Engineer: The target is a lectin from Mycena: MSYPYTITIRVFQSKPGSGVFFRVVEQMTRYANTNEWNVVPGGLAFKSGYSGTSGSLRFVDKGGEQFVVSVGVHNYKRWCDIVTDLSTAQTAATVNAEYNTNASHISQREKQLTRCTVSSNKGRTIQVNYSVAEGNNLVADVIIG

The starting minibinder is: MDSTLNITAETPSGRRFRFRFAARDTPDGDLDFRLKSGPRPVEPDEPKDLSAEELEALLAQIRRSLPRGRFELEF

Here is the predicted structure of the unmutated complex.
């Protein structure tokens, strides 16, 4: 018997005086024990379900720059991914669904990464790094450059 | 076990509201969404009232976030 997973995302914005601040505008949760991401010190947490659970967050700044961070558990191992430079059709909901319908996104989920770094066409680097990558109480740090 | 989507939308004056949807898998792997609550102010002590123009501005943002033809909005 196993317990469901919990995935905590902590968010760090590396340029706090720059006037650029990303906020979460969309929270997608798939196969989870909670219906909402809960605010915790430094971030957001959801009590995920069993293997197969995932969550996606869409971040937006004042100028309209956007990206999606996704985290989940696939075949009993955590995974993460980052999609920047979103098309007008891409949201947290559509990106989350693509991890089950789009070959490139499925391949990324199946890599079961403990860290992911992507640079946008505006030169912004986004990183996800699991500081707790094993067990049922996972912690992922999102670093927004 | 549930699949859910929360969307925060903003009026032109900067008032933020949350919409909550239940999500279901479809046979082709996409998701369908059904509104469960909202619009509700993000800040719980803020006024809840919306003019028709404000509501339509929020709904326009919601429509951009949801797959065309795969959601229901009832108020």
């Amino acid at each position: 018997m196993s317990y469901p997973y919990t995935i905590t995302i902590r968010v760090f914005q590396s340029k706090p005086g720059s006037g650029v601040f990303f906020r979460v505008v969309e929270q997608m949760t798939r196969y989870a024990n909670t219906n909402e991401w809960n605010v915790v010190p430094g971030g957001l947490a959801f009590k995920s379900g069993y293997s197969g659970t995932s969550g996606s967050l869409r971040f937006v700044d004042k100028g309209g720059e956007q990206f999606v961070v996704s985290v989940g558990v696939h075949n009993y191992k955590r995974w993460c991914d980052i999609v920047t430079d979103l098309s007008t059709a891409q949201t947290a909901a559509t990106v989350n669904a693509e991890y089950n319908t789009n070959a490139s996104h499925i391949s990324q989920r199946e890599k079961q990464l403990t860290r992911c770094t992507v640079s946008s066409n505006k030169g912004r680097t986004i990183q996800v790094n699991y500081s707790v990558a094993e067990g049922n109480n996972l912690v992922a740090d999102v670093i927004i450059g | 076990m549930d699949s859910t989507l929360n969307i925060t939308a903003e009026t032109p004056s900067g008032r933020r509201f949350r919409f909550r949807f239940a999500a279901r898998d479809t046979p082709d792997g996409d998701l369908d969404f059904r509104l469960k609550s909202g619009p509700r102010p993000v800040e719980p002590d803020e006024p809840k009232d919306l003019s028709a123009e404000e509501l339509e501005a929020l709904l326009a943002q919601i429509r951009r976030s949801l797959p065309r033809g795969r959601f229901e909005l009832e108020f």

Analyst: Every structure and outcome here comes from computer prediction, with nothing measured in a lab.

Engineer: The first step changes the binder with N6F and L31S. N6 hydrogen-bonds to target Q27 through both backbone and side chain, while L31 rests against target M28, R30 and A97. Can this variant out-bind the starting design?

Analyst: No, it is predicted to fall short, so the start remains the working design. No reliable binding pose emerges. Phenylalanine gives up a polar group and serine gives up hydrophobic surface, and either could be responsible.

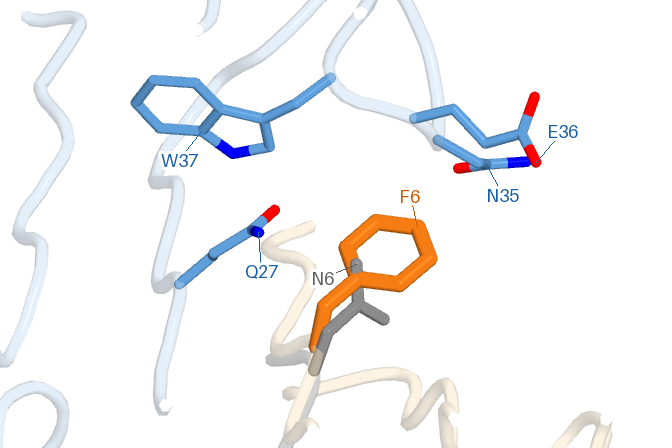
Binder N6F is shown near target Q27 and E36, with the old side chain gray, the new one orange and target residues blue. Only one of the repeated predictions is pictured each time, with dashes for its possible hydrogen bonds; only those that persist from model to model count as bonds in the text.

Engineer: Binder S3 lies against target R30 and hydrogen-bonds to the backbone of target Y31. Is S3Y likely to strengthen binding?

Analyst: No, it is expected to weaken it greatly. The binder's placement becomes uncertain, perhaps because a large ring cannot fit where serine approaches the target's backbone.

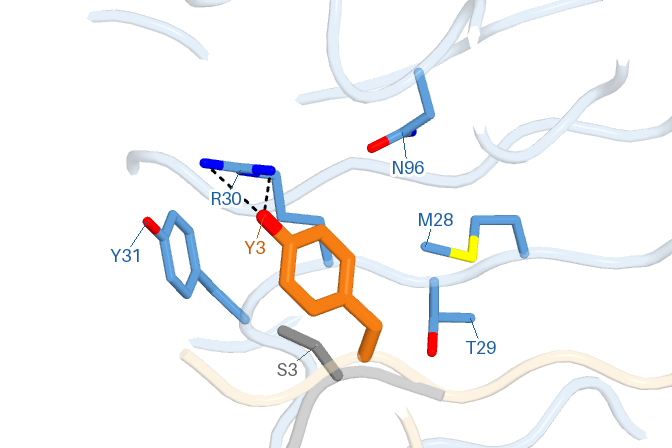
Binder S3Y is shown with target M28, R30 and Y31.

Engineer: Next, N6H alters the partner of target Q27, and D25E lengthens an aspartate that forms a salt bridge with target R30 and a hydrogen bond with target Y31. Where does this variant land relative to the working design?

Analyst: Far below it in the prediction, with no dependable pose. Both positions stay polar, so exact reach and shape may matter, though the two effects cannot be separated.

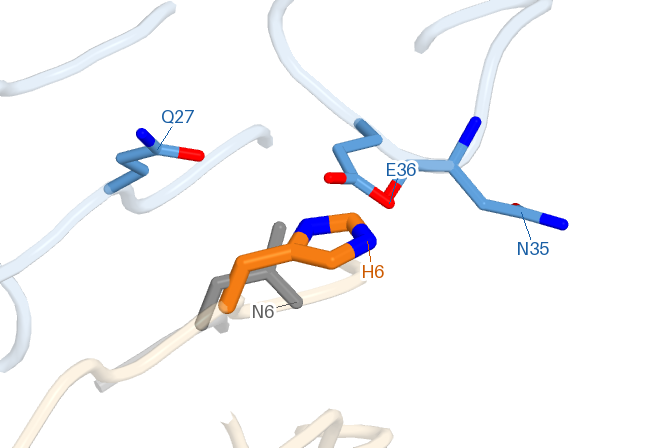
Binder N6H is overlaid on the earlier pose beside target Q27, N35 and E36.

Engineer: Binder L5 nestles against target E26, M28 and A93, and binder L31 shares that M28 contact. Is L5A with L31E neutral for binding?

Analyst: No, it is predicted to be very detrimental. The complex is unresolved. Shrinking one leucine and putting a charge in place of the other probably disrupts the hydrophobic cover over target M28.

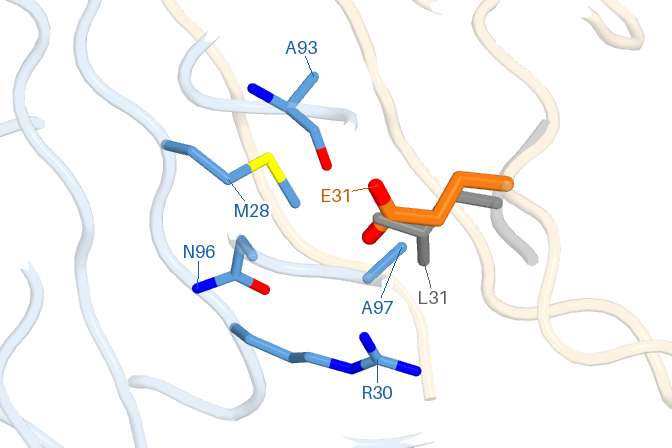
Binder L31E is overlaid on the earlier pose near target M28, R30 and A97.

Engineer: Binder F33 touches target M28 and A93, next to the patch under binder L31. Can a variant with L31A and F33A out-bind the working design?

Analyst: No, its predicted binding falls far short, and it finds no convincing placement. Two alanines probably leave too little side chain to cover this nonpolar patch.

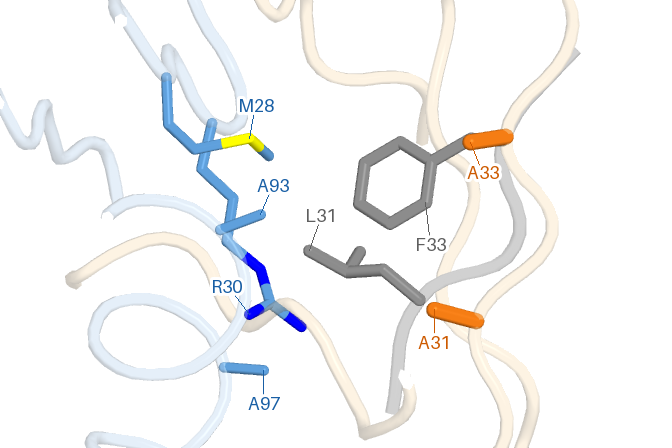
Binder L31A and F33A are overlaid on the earlier pose by target M28, A93 and A97.

Engineer: Binder A23 only grazes target M28, while binder D25 engages target R30 and Y31. Is A23E with D25N likely to strengthen binding?

Analyst: No, the pair is expected to weaken it. With no trustworthy pose, I can only infer a cause: asparagine removes the charge facing target R30, while glutamate adds one near the nonpolar target M28.

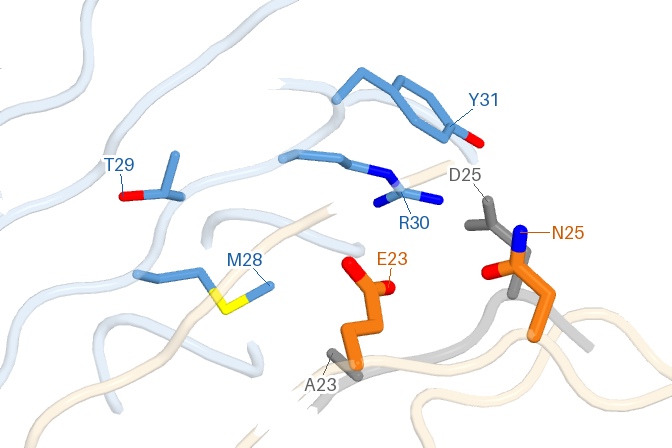
Binder A23E and D25N are overlaid on the earlier pose with target M28, R30 and Y31.

Engineer: Where does combining S3Y and N6H land, replacing the serine beside target R30 and Y31 and the asparagine on target Q27?

Analyst: Far below the working design, as modelled, and without a settled pose. S3Y is very damaging alone, so this says little about histidine except that it offers no rescue.

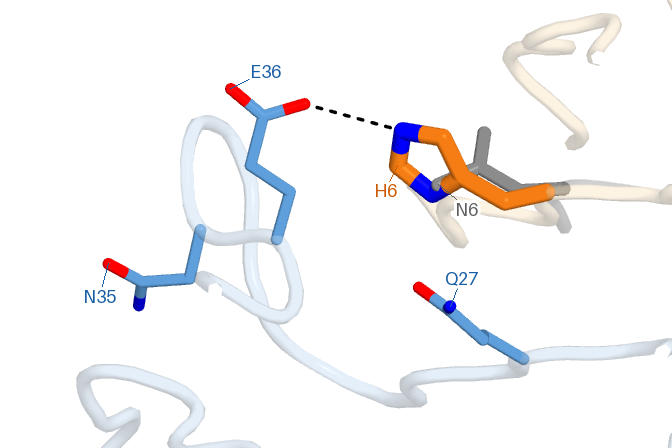
Binder N6H is shown with target Q27, N35 and E36.

Engineer: Binder D2 makes backbone hydrogen bonds with target Y31 and A32, and binder S3 leans on target R30. Is D2S with S3Q neutral?

Analyst: No, it is computed to be detrimental, and the new contacts are uncertain. Serine could still make the backbone bonds, so the longer glutamine or the lost charge may be to blame.

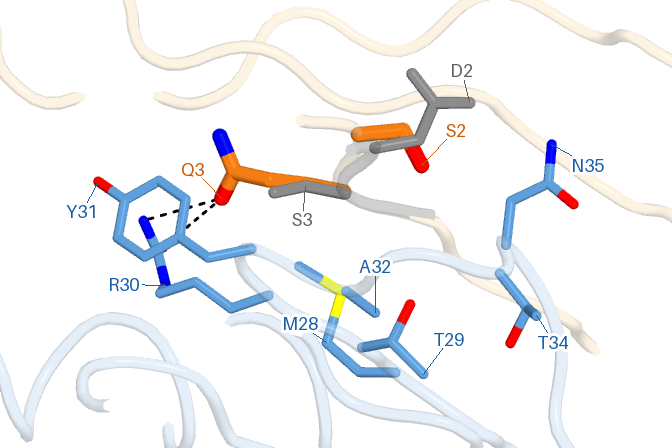
Binder D2S and S3Q are shown near target R30, Y31 and A32.

Engineer: N6K puts lysine in place of the asparagine that bonds to target Q27. Can it out-bind the working design?

Analyst: No, the prediction is a tie, so it is not kept. Lysine retains the backbone pairing with target Q27, forms a salt bridge with target E36 and bonds to the backbone of target W37. Binder D2 and T4 also gain packing. However, the side-chain bond to Q27 disappears, as does binder S3's bond to target Y31, so gains and losses may cancel.

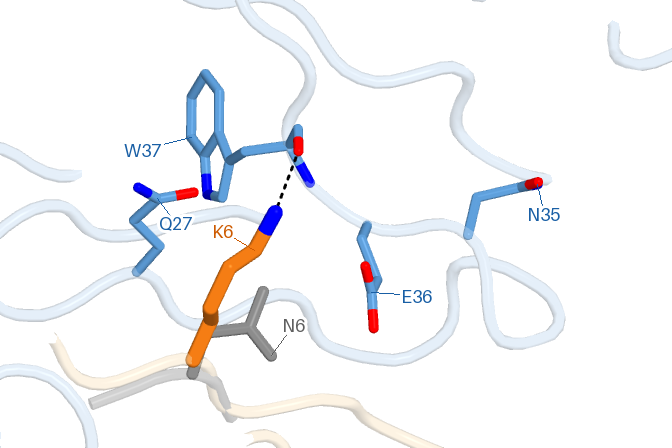
Binder N6K is shown with target Q27, E36 and W37.

Engineer: Is N6K likely to strengthen binding alongside L5Y, which replaces the leucine against target E26, M28 and A93?

Analyst: No, predicted binding is much weaker, with no clear pose. Since N6K alone is neutral, tyrosine is the likely cause, perhaps being too bulky or polar for that site.

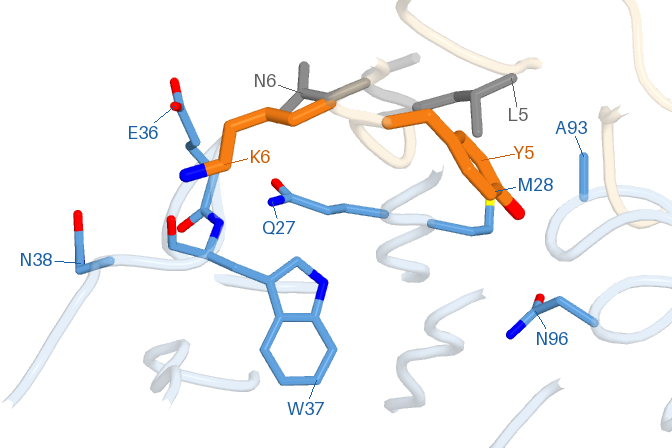
Binder L5Y and N6K are overlaid on the earlier pose near target M28, E36 and A93.

Engineer: Where does L31M land, changing the leucine on target M28, R30 and A97?

Analyst: On par in the prediction, so leucine stays. Methionine keeps only the contact with target M28, which binder F33 now loses. A hydrophobic chain of similar size seems tolerable despite the reduced packing.

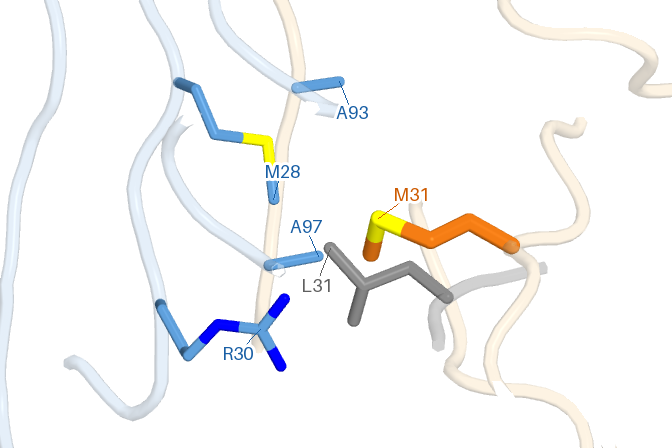
Binder L31M is shown with target M28, R30 and A97.

Engineer: Binder D25 pairs with target R30 and Y31, and binder P67 sits in a loop against target T94. Is D25Y with P67H neutral?

Analyst: No, it is predicted to be strongly detrimental, leaving the placement in doubt. Tyrosine cannot keep the salt bridge, and losing proline may loosen the loop. Either could matter.

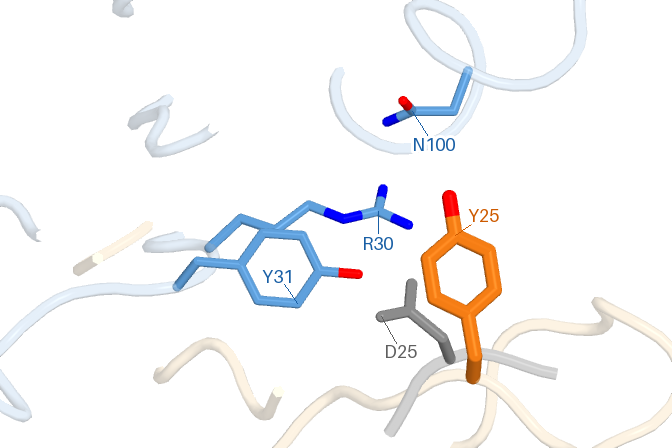
Binder D25Y is overlaid on the earlier pose beside target R30 and Y31.

Engineer: L31F enlarges the side chain on target M28, R30 and A97, while R34K changes a binder residue with no stable target contact. Can this variant out-bind the working design?

Analyst: Yes, it is predicted to, and both changes join the working design. Phenylalanine touches the same target residues and may fill the space better. Binder K34 has no lasting contact, which makes the ring the likelier contributor, though neither change is tested alone.

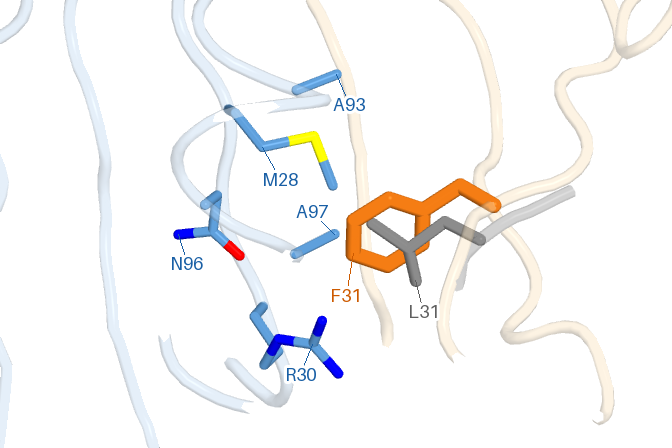
Binder L31F is shown with target M28, R30, A93 and A97.

Engineer: Binder F33 now rests only on target A93, and S37, on the same binder strand, has no steady partner. Is F33L with S37G likely to strengthen binding?

Analyst: Yes, the prediction favors it, and both carry forward. Neither new residue holds a target contact, but binder F31 gains target A93 and T94, and binder P67 gains target A89. Meanwhile, binder M1 loses some packing and binder S3 loses its bond to target Y31. The smaller leucine may let F31 settle against the target's helix, although glycine could contribute too.

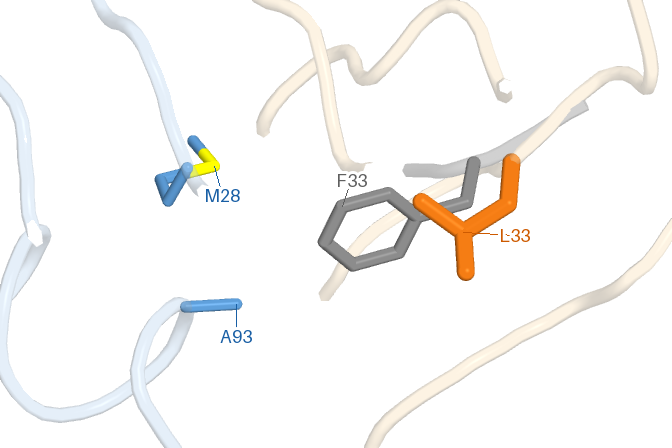
Binder F33L is shown near target M28 and A93.

Engineer: Binder S3 now just brushes target M28 through Y31, and binder R18 just brushes target Q27. Where does S3G with R18Y land?

Analyst: Far below the working design, as computed, with no reliable pose. Such faint contacts do not explain the drop. Glycine may loosen the binder's first strand, or tyrosine may disturb the second.

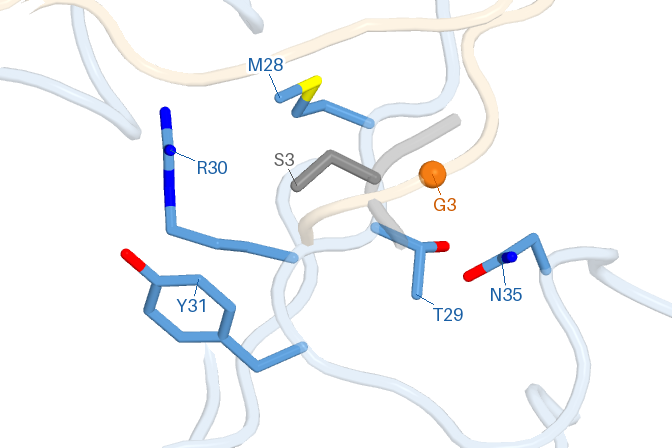
Binder S3G is overlaid on the earlier pose by target T29, R30 and Y31.

Engineer: Is L5A alone neutral, trimming the leucine that meets target E26, M28 and A93?

Analyst: No, the predicted loss is large. Alanine only skims target Q27 and M28. Binder N6 loses its side-chain hold on Q27 and bonds to the backbone of target N35, while binder M1 leaves target Y31. Leucine seems both to fill a hydrophobic site and to position its strand.

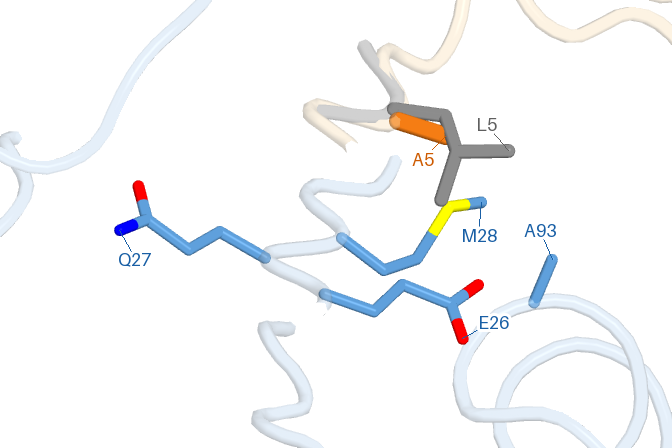
Binder L5A is shown with target E26, Q27, M28 and A93.

Engineer: S3Y replaces the serine lightly touching target M28 through Y31, and A60E changes a binder helix residue without a stable target contact. Can the pair out-bind the working design?

Analyst: No, it is predicted to fall far short, and its pose is uncertain. That echoes S3Y alone and suggests the ring still fits poorly, though A60E's share is unknown.

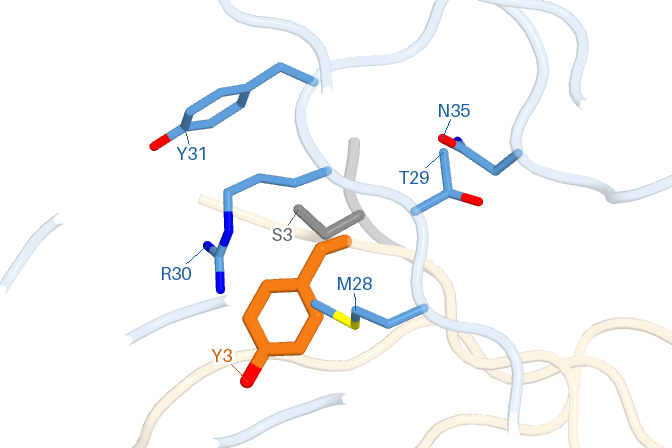
Binder S3Y is overlaid on the earlier pose near target M28, R30 and Y31.

Engineer: E72, on the binder's fourth strand, has no persistent contact with the target. Is E72H likely to strengthen binding?

Analyst: Yes, predicted binding improves, and the change is kept. Histidine makes no steady contact either, so the contacts offer no explanation. An indirect effect on charge balance or on the binder's sheet is possible.

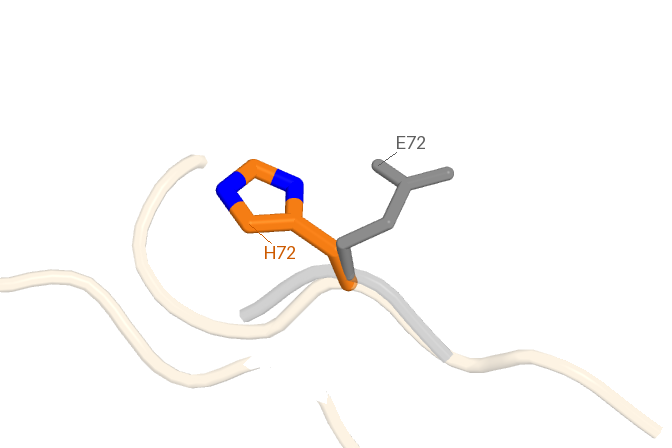
Binder E72H is shown with no target residue close enough to draw.

Engineer: Where does S3F with D25E land? Binder S3 grazes target M28 through Y31, and binder D25 has its salt bridge to target R30.

Analyst: Far below the working design in the prediction, with no credible placement. The ring may crowd the target's loop, and glutamate may misalign the salt bridge, but neither effect is isolated.

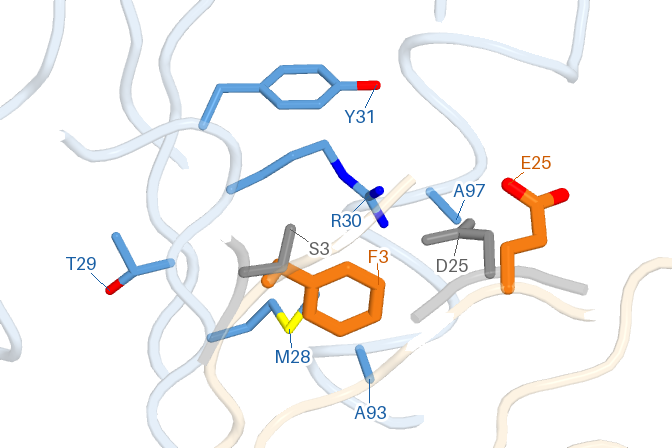
Binder S3F and D25E are overlaid on the earlier pose with target M28, R30 and Y31.

Engineer: Which design comes out best overall?

Analyst: The one carrying L31F, F33L, R34K, S37G and E72H. It is predicted to bind far better than the start, with a confidently modelled interface.

Its sequence is: MDSTLNITAETPSGRRFRFRFAARDTPDGDFDLKLKGGPRPVEPDEPKDLSAEELEALLAQIRRSLPRGRFHLEF

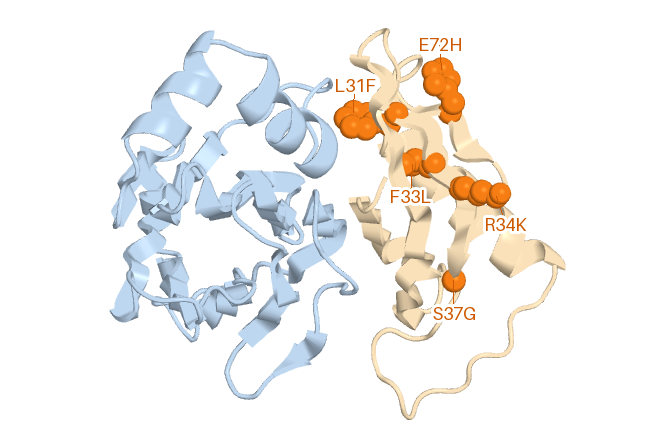
The final complex shows the target in pale blue and the binder in pale orange, with side chains that differ from the start as orange spheres.

Engineer: What does this target want from a binder?

Analyst: The predictions favor a strand paired with the target's own, with backbone bonds from binder T4, N6 and T8 to target T29, Q27 and V25. Beside it, they favor well-fitted hydrophobic side chains: binder L5 on target M28 and A93, and binder F31 on target A93, T94 and A97, with binder P67 and F71 packing nearby. Position 5 does best with leucine, while position 33 can go without a ring in a design carrying F31 and G37.

Among the polar contacts, the best design pairs binder D25 with target R30 and binder R20 with target E36. Every variant replacing D25 fares worse, though each has a second change. Binder position 6 accepts asparagine or lysine, and position 3 is best left as serine.

On the binder, the predictions argue most directly against alanine at 5 and tyrosine at 3. Paired changes also caution against tyrosine at 5, other replacements at 3, and small or charged residues at 31.